The target was a Sigma-24 (FecI-like) protein from Flavobacteriaceae, a member of the sigma factor family that directs bacterial RNA polymerase to promoters. The sequence used may represent just one domain of it.

Target sequence: MTDSILIEKIAAGEKKLLPILVRRWHTTFCKKAYWILKDADLAKDIAQESWITIIDKLHTLDDPAKFKYWALRIVYNKSITVIQRNSLEQKRNKGLHVEQSDNDDAVSTENEEKKRHLLEAIKKLSIEKQNVIRLFYLENYTLKEIGDLLKISIGTVKSRLFNAREELKKRLKNNNYEN

The site was a largely helical surface toward the target's C-terminal end, and the starting design, a 71-residue minibinder, was modelled against it.

Starting binder sequence: MRKYLIVLQRFVYVLKQRIEATGDPELISRINALEYQVNQIEANGDITEENFDDGFDKLDALIIEYHARQQ

Co-folded model of the target and the binder:
């Protein structure tokens, strides 16, 4: 059964099929939430909250083929909201330590190596710059959607993207100890 | 600068996958042209900030156009 058929049936009221959809996508939602939150327990909570919203709003999805991007936006939006809330709490508490998780050095294809280089470079930016870079280039958000999500103007989104690229450029130049 | 070129190449690749899924021949032609231009930066050894800025400007414009056509 394709995801499109499965989604159509669940949206039409066949809720008994929901566990199949969850089995297919839950790990992906957890991984994406973890990528943003860097907290496994919080990422699991966000993935579960996302499913509640997805189930509630699934009937609004006009094209089942768009489910992946539609659902991931729900996950990302909830994750970003938590990041912004936690950032305010951490400024008050002054206790936040940024934890960098090292990925396995598993053998990878050329494409996976380029992906790893990208992710490493992005991690060195401030959280605000990381968010606009990821949302615009990697997560398929429009400038308007980013502005709405982060509660900033489209002009601020554009300037932050420019500044994020300039900092990436500087960091990749300065952190390159070879030619 | 080579690592920054990899960043640009990766972002072009991500957009290319999305554009190919649309089947829109004009968008496909434009992303293929951009991919060729970005790959020529490495092949010609023209690794300059001006070429990266131009590549990113074209990438950004194409991302915006892609979204406008999906509306």
């Amino acid at each position: 059964m394709t995801d499109s058929i499965l989604i159509e049936k669940i949206a039409a009221g066949e809720k008994k099929l929901l566990p199949i959809l969850v089995r297919r996508w839950h790990t992906t939602f957890c991984k994406k939430a973890y990528w943003i939150l860097k907290d496994a327990d919080l990422a699991k909570d966000i993935a579960q909250e996302s499913w509640i919203t997805i189930i509630d709003k699934l009937h609004t999805l006009d094209d089942p083929a768009k489910f992946k991007y539609w659902a991931l936006r729900i996950v990302y939006n909830k994750s970003i909201t938590v990041i912004q809330r936690n950032s305010l709490e951490q400024k008050r508490n002054k206790g936040l330590h940024v934890e960098q998780s090292d990925n396995d050095d598993a053998v990878s294809t050329e494409n996976e190596e380029k992906k790893r280089h990208l992710l490493e470079a992005i991690k060195k930016l401030s959280i605000e710059k990381q968010n606009v870079i990821r949302l615009f280039y990697l997560e398929n958000y429009t400038l308007k959607e980013i502005g709405d999500l982060l509660k900033i103007s489209i002009g601020t989104v554009k300037s932050r993207l420019f500044n994020a690229r300039e900092e990436l450029k500087k960091r990749l130049k300065n952190n390159n100890y070879e030619n | 600068m080579r690592k920054y070129l990899i960043v640009l190449q990766r972002f072009v690749y991500v957009l290319k996958q999305r554009i190919e899924a649309t089947g829109d021949p004009e968008l496909i032609s434009r992303i293929n042209a951009l991919e060729y231009q970005v790959n020529q930066i490495e092949a010609n050894g023209d690794i300059t900030e001006e070429n990266f800025d131009d590549g990113f400007d074209k990438l950004d414009a194409l991302i915006i156009e892609y979204h406008a056509r999906q509306q």

The binder's first helix lay along target residues Lys114, Leu118, Leu138 and Leu172, while its third helix faced Tyr137, Arg165 and Lys169 and reached the loop around Asn140. All structures and mutation effects described here were inferred by computation, and none was measured. Each variant was built on and compared with the template, meaning the best design up to that point.

## Variant 1: position 4

The mutation p.Tyr4Phe removed a hydroxyl from the binder's first helix. Tyr4 had hydrogen bonded to the backbone of target Arg165 and rested against Leu168, Lys169 and Leu172. When the mutation was evaluated for its predicted effect on binding, the call was neutral, and the template was kept.

Phe4 retained the packing without the hydrogen bond, suggesting that the ring mattered more than its hydroxyl.

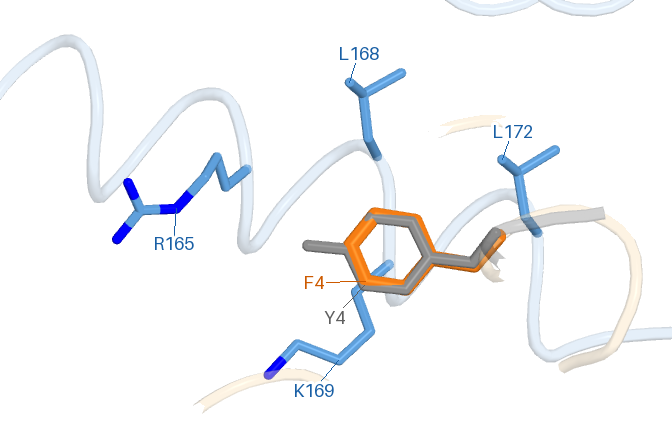
Binder mutation p.Tyr4Phe beside target Arg165, Leu168, Lys169 and Leu172, with the old side chain gray, the new one orange and the target's residues blue. Dashes in these pictures mark polar contacts in a single prediction; the text counts only contacts that most of the models share.

## Variant 2: position 18

In p.Arg18Lys, one positive side chain replaced another in the first helix. Arg18 had hydrogen bonded to the backbone of target Leu138 and touched Asn140. In comparison to the template, the binder carrying this mutation showed a loss of predicted affinity and was set aside.

Lys18 kept those contacts and added hydrogen bonds to target Asn140 and the Glu139 backbone, so its own interactions did not explain the loss. Extra hydrogen bonds in a model need not mean a better design.

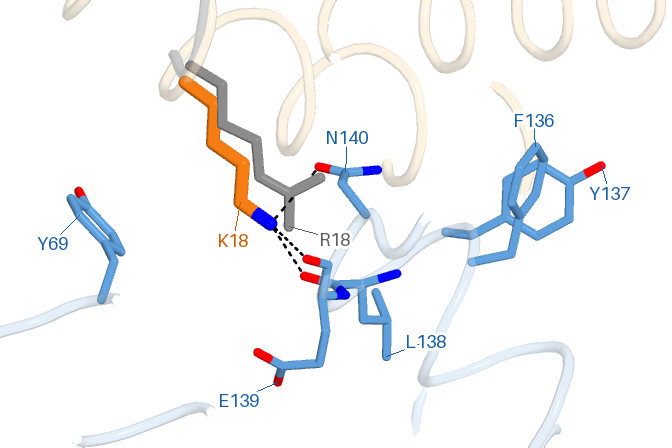
Binder mutation p.Arg18Lys with target Tyr137, Leu138, Glu139 and Asn140.

## Variant 3: position 49

The mutation p.Glu49Gly removed a third-helix side chain that had lain against target Lys169 and formed a salt bridge with it. The predicted outcome was a large loss of binding, and the template stayed.

The variant could not be placed reliably on the target, leaving no new contacts to interpret. Losing an acid opposite a lysine-rich surface was a plausible cause, although glycine may also have destabilized the helix.

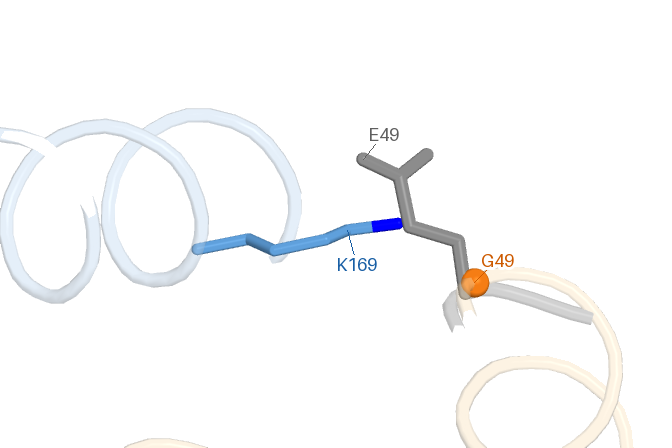
Binder mutation p.Glu49Gly near target Lys169, with the variant laid onto the template's pose.

## Variant 4: position 67

Near the end of the third helix, p.His67Asn replaced a histidine that had hydrogen bonded to target Asn140 and touched Tyr141 and Thr142. In this mutant, predicted target binding was preserved, and the template remained in place.

Asn67 hydrogen bonded to the backbone of target Asn140 and still touched Thr142, while binder Arg18 gained a salt bridge with target Glu139. A smaller polar group apparently served this loop about as well.

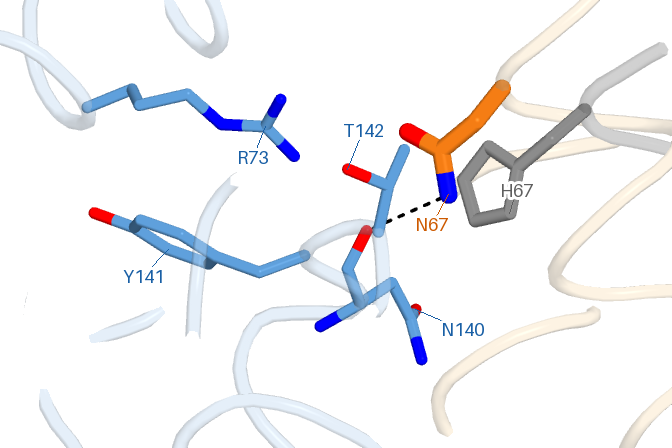
Binder mutation p.His67Asn with target Asn140, Tyr141 and Thr142.

## Variant 5: positions 49, 56 and 63

The combination p.Glu49His + p.Phe56Tyr + p.Ile63Val altered the third helix. Glu49 had paired with target Lys169, Phe56 had lain against Tyr137 and Arg165, and Ile63 against Phe136 and Tyr137. Predicted binding by this variant trailed far behind that of the template, and none of the mutations was kept.

No dependable model of the complex emerged. Removal of the acid at position 49 was again a suspect, but its effect could not be separated from the other changes.

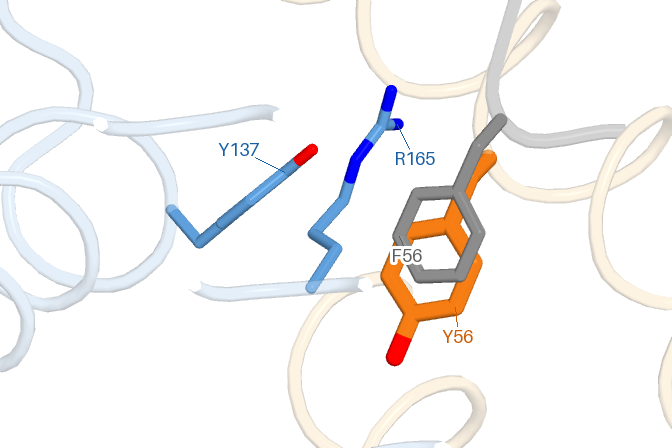
Binder mutation p.Phe56Tyr with target Tyr137 and Arg165.

## Variant 6: position 10

The mutation p.Arg10Tyr put an aromatic ring in the first helix, where arginine had touched target Lys115 and Leu118. Under this mutation, the binder's predicted affinity moved upward, and the variant became the template.

Tyr10 kept those neighbors and also reached target Lys114 and Leu138. Its ring probably suited the leucines and the hydrocarbon stems of the lysines, and removing a positive charge beside those lysines may have helped too.

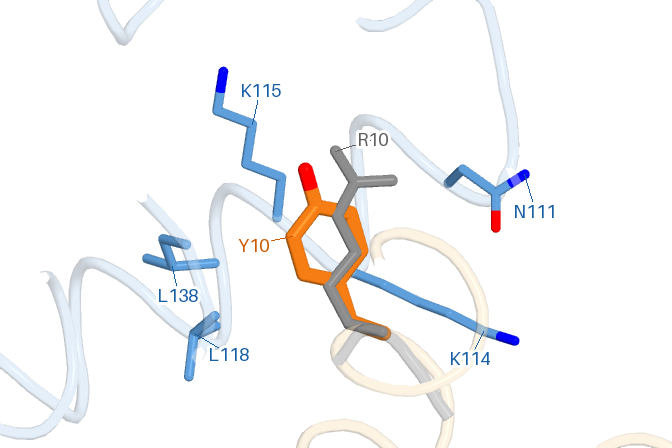
Binder mutation p.Arg10Tyr with target Asn111, Lys114, Lys115, Leu118 and Leu138.

## Variant 7: positions 13, 49 and 67

Next came p.Tyr13Asn + p.Glu49Trp + p.His67Ser. In the template, first-helix Tyr13 touched target Asn111, Glu49 formed a salt bridge with Lys173, and His67 hydrogen bonded to Asn140 and touched Thr142. Evaluated for its predicted effect on binding, the combination was judged strongly unfavorable and was dropped.

Asn13 only grazed target Asn111, and Ser67 kept Thr142 but lost Asn140. Trp49 lay against target Lys169 and Lys173 without being able to pair with their charges. Any of these changes could have contributed.

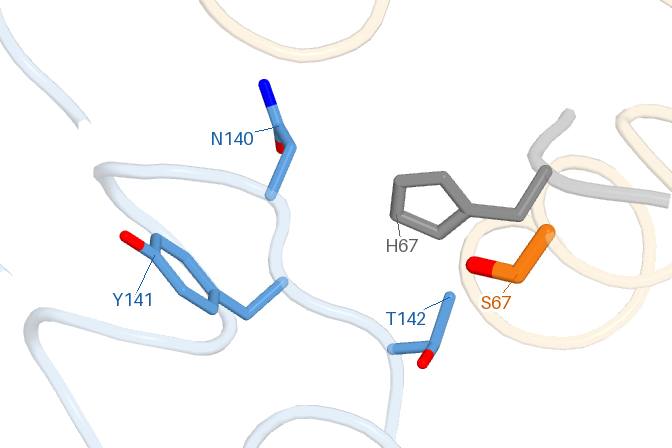
Binder mutation p.His67Ser with target Asn140, Tyr141 and Thr142.

## Variant 8: positions 7, 13 and 53

The set p.Val7Thr + p.Tyr13Arg + p.Asp53Asn spanned both contacting helices. Val7 had nestled against target Leu118 and Leu168, and Tyr13 against Asn111. Asp53 had formed a salt bridge with target Lys169 while sitting near the like-charged Glu166. Compared with the template, this binder showed lower predicted affinity and was not retained.

Thr7 lost target Leu168, Arg13 brought positive charge close to Lys114, and Asn53 made a hydrogen bond to Lys169 in place of the salt bridge. Each was a plausible cost, but none was tested alone.

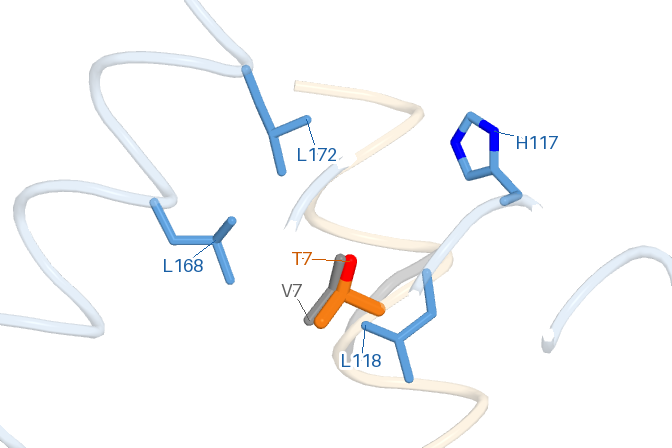
Binder mutation p.Val7Thr with target His117, Leu118, Leu168 and Leu172.

## Variant 9: position 11

The mutation p.Phe11Leu shrank a first-helix residue that had sat among target Leu118, Tyr137 and Leu138. The predicted outcome was no real change in binding, so the template stood.

Leu11 still met target Leu118 and Tyr137, though not Leu138. Elsewhere, binder Val7 reached target Leu172 and binder Asp57 paired with target Arg165. The pocket seemed to accept a nonpolar side chain without requiring a ring.

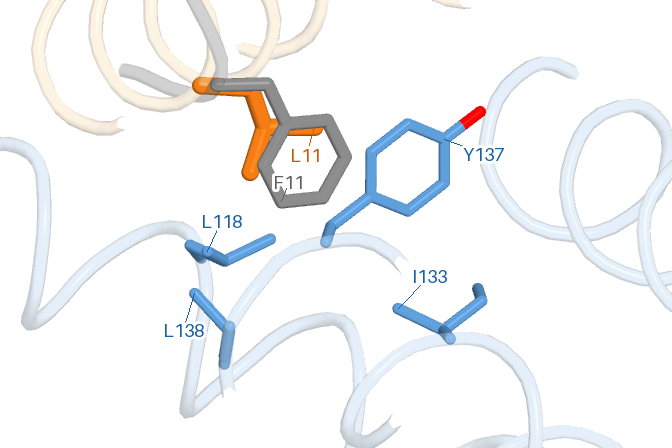
Binder mutation p.Phe11Leu with target Leu118, Ile133, Tyr137 and Leu138.

## Variant 10: positions 7, 49 and 59

In p.Val7Ile + p.Glu49Lys + p.Leu59Lys, the replaced residues were Val7, against target Leu118 and Leu168; Glu49, paired with Lys173; and third-helix Leu59, against Tyr137. Predicted target binding by this mutant was greatly diminished, and the template was unchanged.

Ile7 touched target Leu118 and Leu172, but Lys49 found no stable partner and Lys59 scarcely reached Tyr137. Reversing a charge opposite lysines and putting a charge in a nonpolar contact were both likely costs. New salt bridges from binder Asp53 and Asp57 to target Arg165 evidently did not compensate.

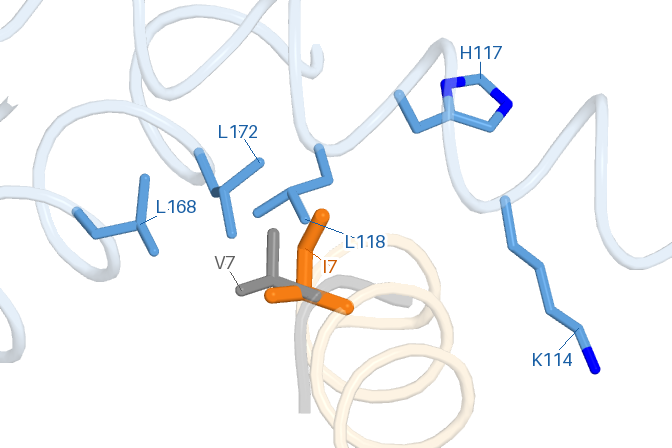
Binder mutation p.Val7Ile with target Leu118, Leu168 and Leu172.

## Variant 11: position 18

The mutation p.Arg18Gln removed the charge from a residue that now hydrogen bonded to the backbones of target Tyr137 and Leu138 and touched Asn140. Predicted binding by the variant resembled that of the template, which was retained.

Gln18 kept only the contact with target Asn140, while binder Val14 gained packing on Leu138 and binder Tyr66 a hydrogen bond to Asn140. Arginine's charge and hydrogen bonds thus appeared dispensable, or at least replaceable.

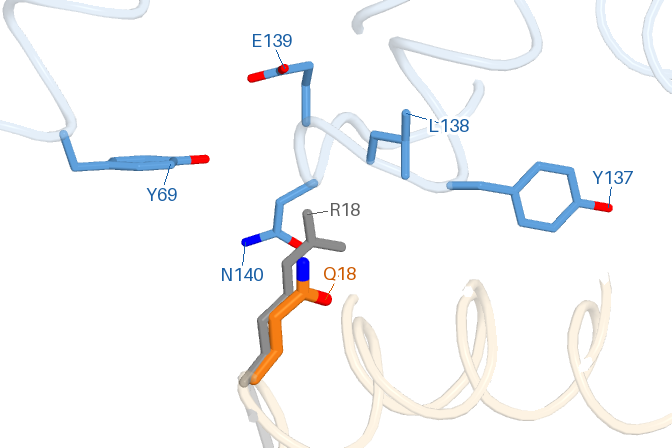
Binder mutation p.Arg18Gln with target Tyr137, Leu138, Glu139 and Asn140.

## Variant 12: positions 15, 18 and 56

The combination p.Leu15Asn + p.Arg18Phe + p.Phe56Trp surrounded target Tyr137. First-helix Leu15 had made no consistent target contact, Arg18 had bonded to the Tyr137 and Leu138 backbones, and Phe56 had lain against Tyr137 and Arg165. Under these mutations, predicted affinity rose, and all three entered the template.

Asn15 hydrogen bonded to the backbone of target Tyr137, and Phe18 rested on Leu138 and Asn140. Trp56, whose ring carries an NH group, kept the earlier packing and added a hydrogen bond to Tyr137. Asn15 may have taken over arginine's backbone bonding while Phe18 covered nonpolar surface, but this variant alone could not apportion the credit.

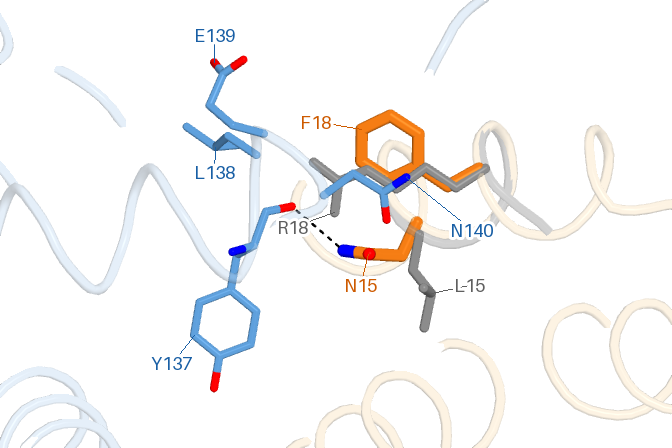
Binder mutations p.Arg18Phe + p.Leu15Asn with target Tyr137, Leu138, Glu139 and Asn140, the old binder laid onto the new pose.

## Variant 13: position 6

The mutation p.Ile6Lys placed a charge in the first helix, where isoleucine had leaned on target Lys114 and His117. Its predicted effect on binding was evaluated as unfavorable, and it was discarded.

Lys6 kept both neighbors and gained a salt bridge with target Glu113, while binder Tyr4 lost contact with target Lys173 and binder Phe52 with Lys169. An exposed salt bridge may have been too little reward for setting a flexible, positive side chain beside Lys114.

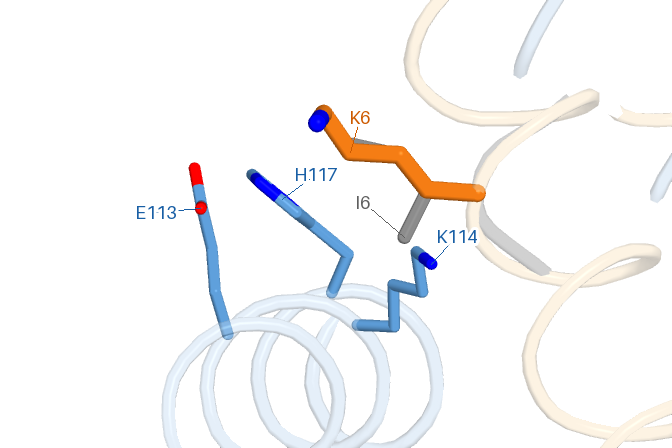
Binder mutation p.Ile6Lys with target Glu113, Lys114 and His117, the old binder laid onto the new pose.

## Variant 14: position 13

In p.Tyr13His, a smaller ring replaced the tyrosine that touched target Asn111. Relative to the template, this binder showed a loss of predicted affinity and was not adopted.

His13 still touched target Asn111, although binder Gln9 lost its contact with target Lys114. The larger ring may have supported this edge of the interface better, but the contacts offered little explanation.

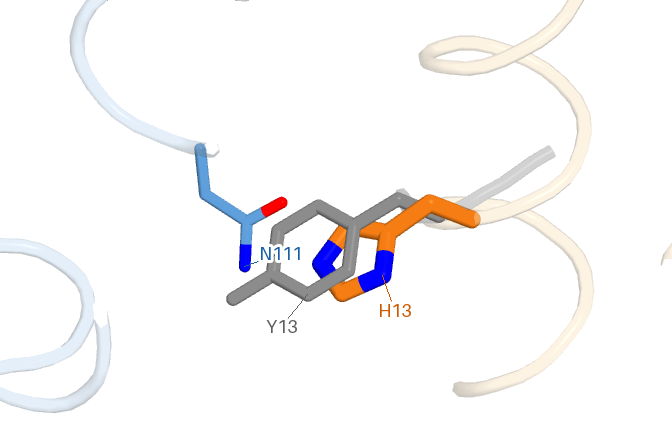
Binder mutation p.Tyr13His with target Asn111.

## Variant 15: position 18

The mutation p.Phe18Gln replaced the ring resting on target Leu138 and Asn140. The predicted outcome was a loss of binding, so Phe18 stayed.

Gln18 touched target Asn140 but not Leu138, and the distant salt bridge between binder Glu49 and target Lys169 disappeared. Glutamine had matched arginine earlier yet fell short of phenylalanine here, suggesting that the ring contributed in its own right, probably by covering Leu138.

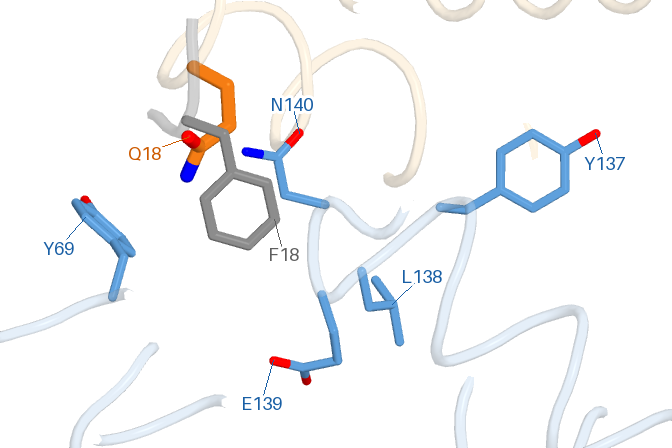
Binder mutation p.Phe18Gln with target Tyr137, Leu138, Glu139 and Asn140.

## The resulting design

The best design was variant 12, which differed from the start by p.Arg10Tyr + p.Leu15Asn + p.Arg18Phe + p.Phe56Trp. Its predicted binding was far better than that of the starting design, and its interface was modelled with confidence.

Final binder sequence: MRKYLIVLQYFVYVNKQFIEATGDPELISRINALEYQVNQIEANGDITEENFDDGWDKLDALIIEYHARQQ

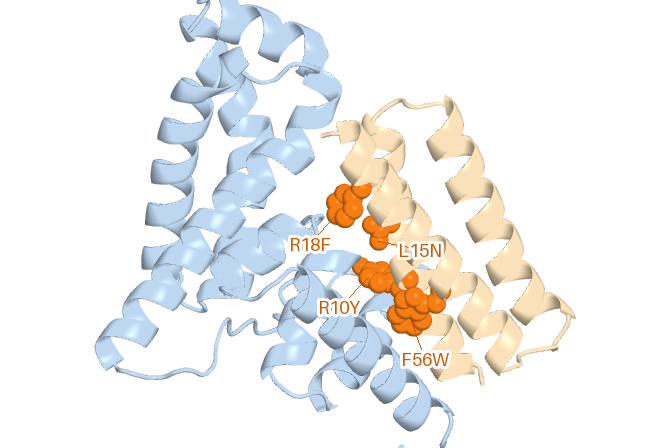
The whole final complex, with the target pale blue, the binder pale orange and the side chains that differ from the start as orange spheres.

## What the target wanted from a binder

The predictions favored nonpolar and aromatic coverage of target Leu118, Tyr137 and Leu138. Tyrosine at binder position 10 and phenylalanine at 18 had the clearest support, and either phenylalanine or leucine served at 11. Asn15 and Trp56 added hydrogen bonds to target Tyr137 but were never tested separately, while Leu59 and Ile63 packed against the same residue. At the edges, isoleucine was preferred to lysine at binder position 6 and tyrosine to histidine at 13. Position 4 tolerated phenylalanine, and 67 tolerated asparagine.

Opposite target Arg165, Lys169 and Lys173, the predictions favored an acidic third helix, with Glu49, Asp53, Asp57 and Asp60 forming salt bridges in the final model. Every variant that replaced Glu49 fared far worse, although only glycine was tried alone. The changes to avoid, on these predictions, were removing that acid, placing positive charge near the target's lysines, and giving up nonpolar packing merely to gain a polar contact.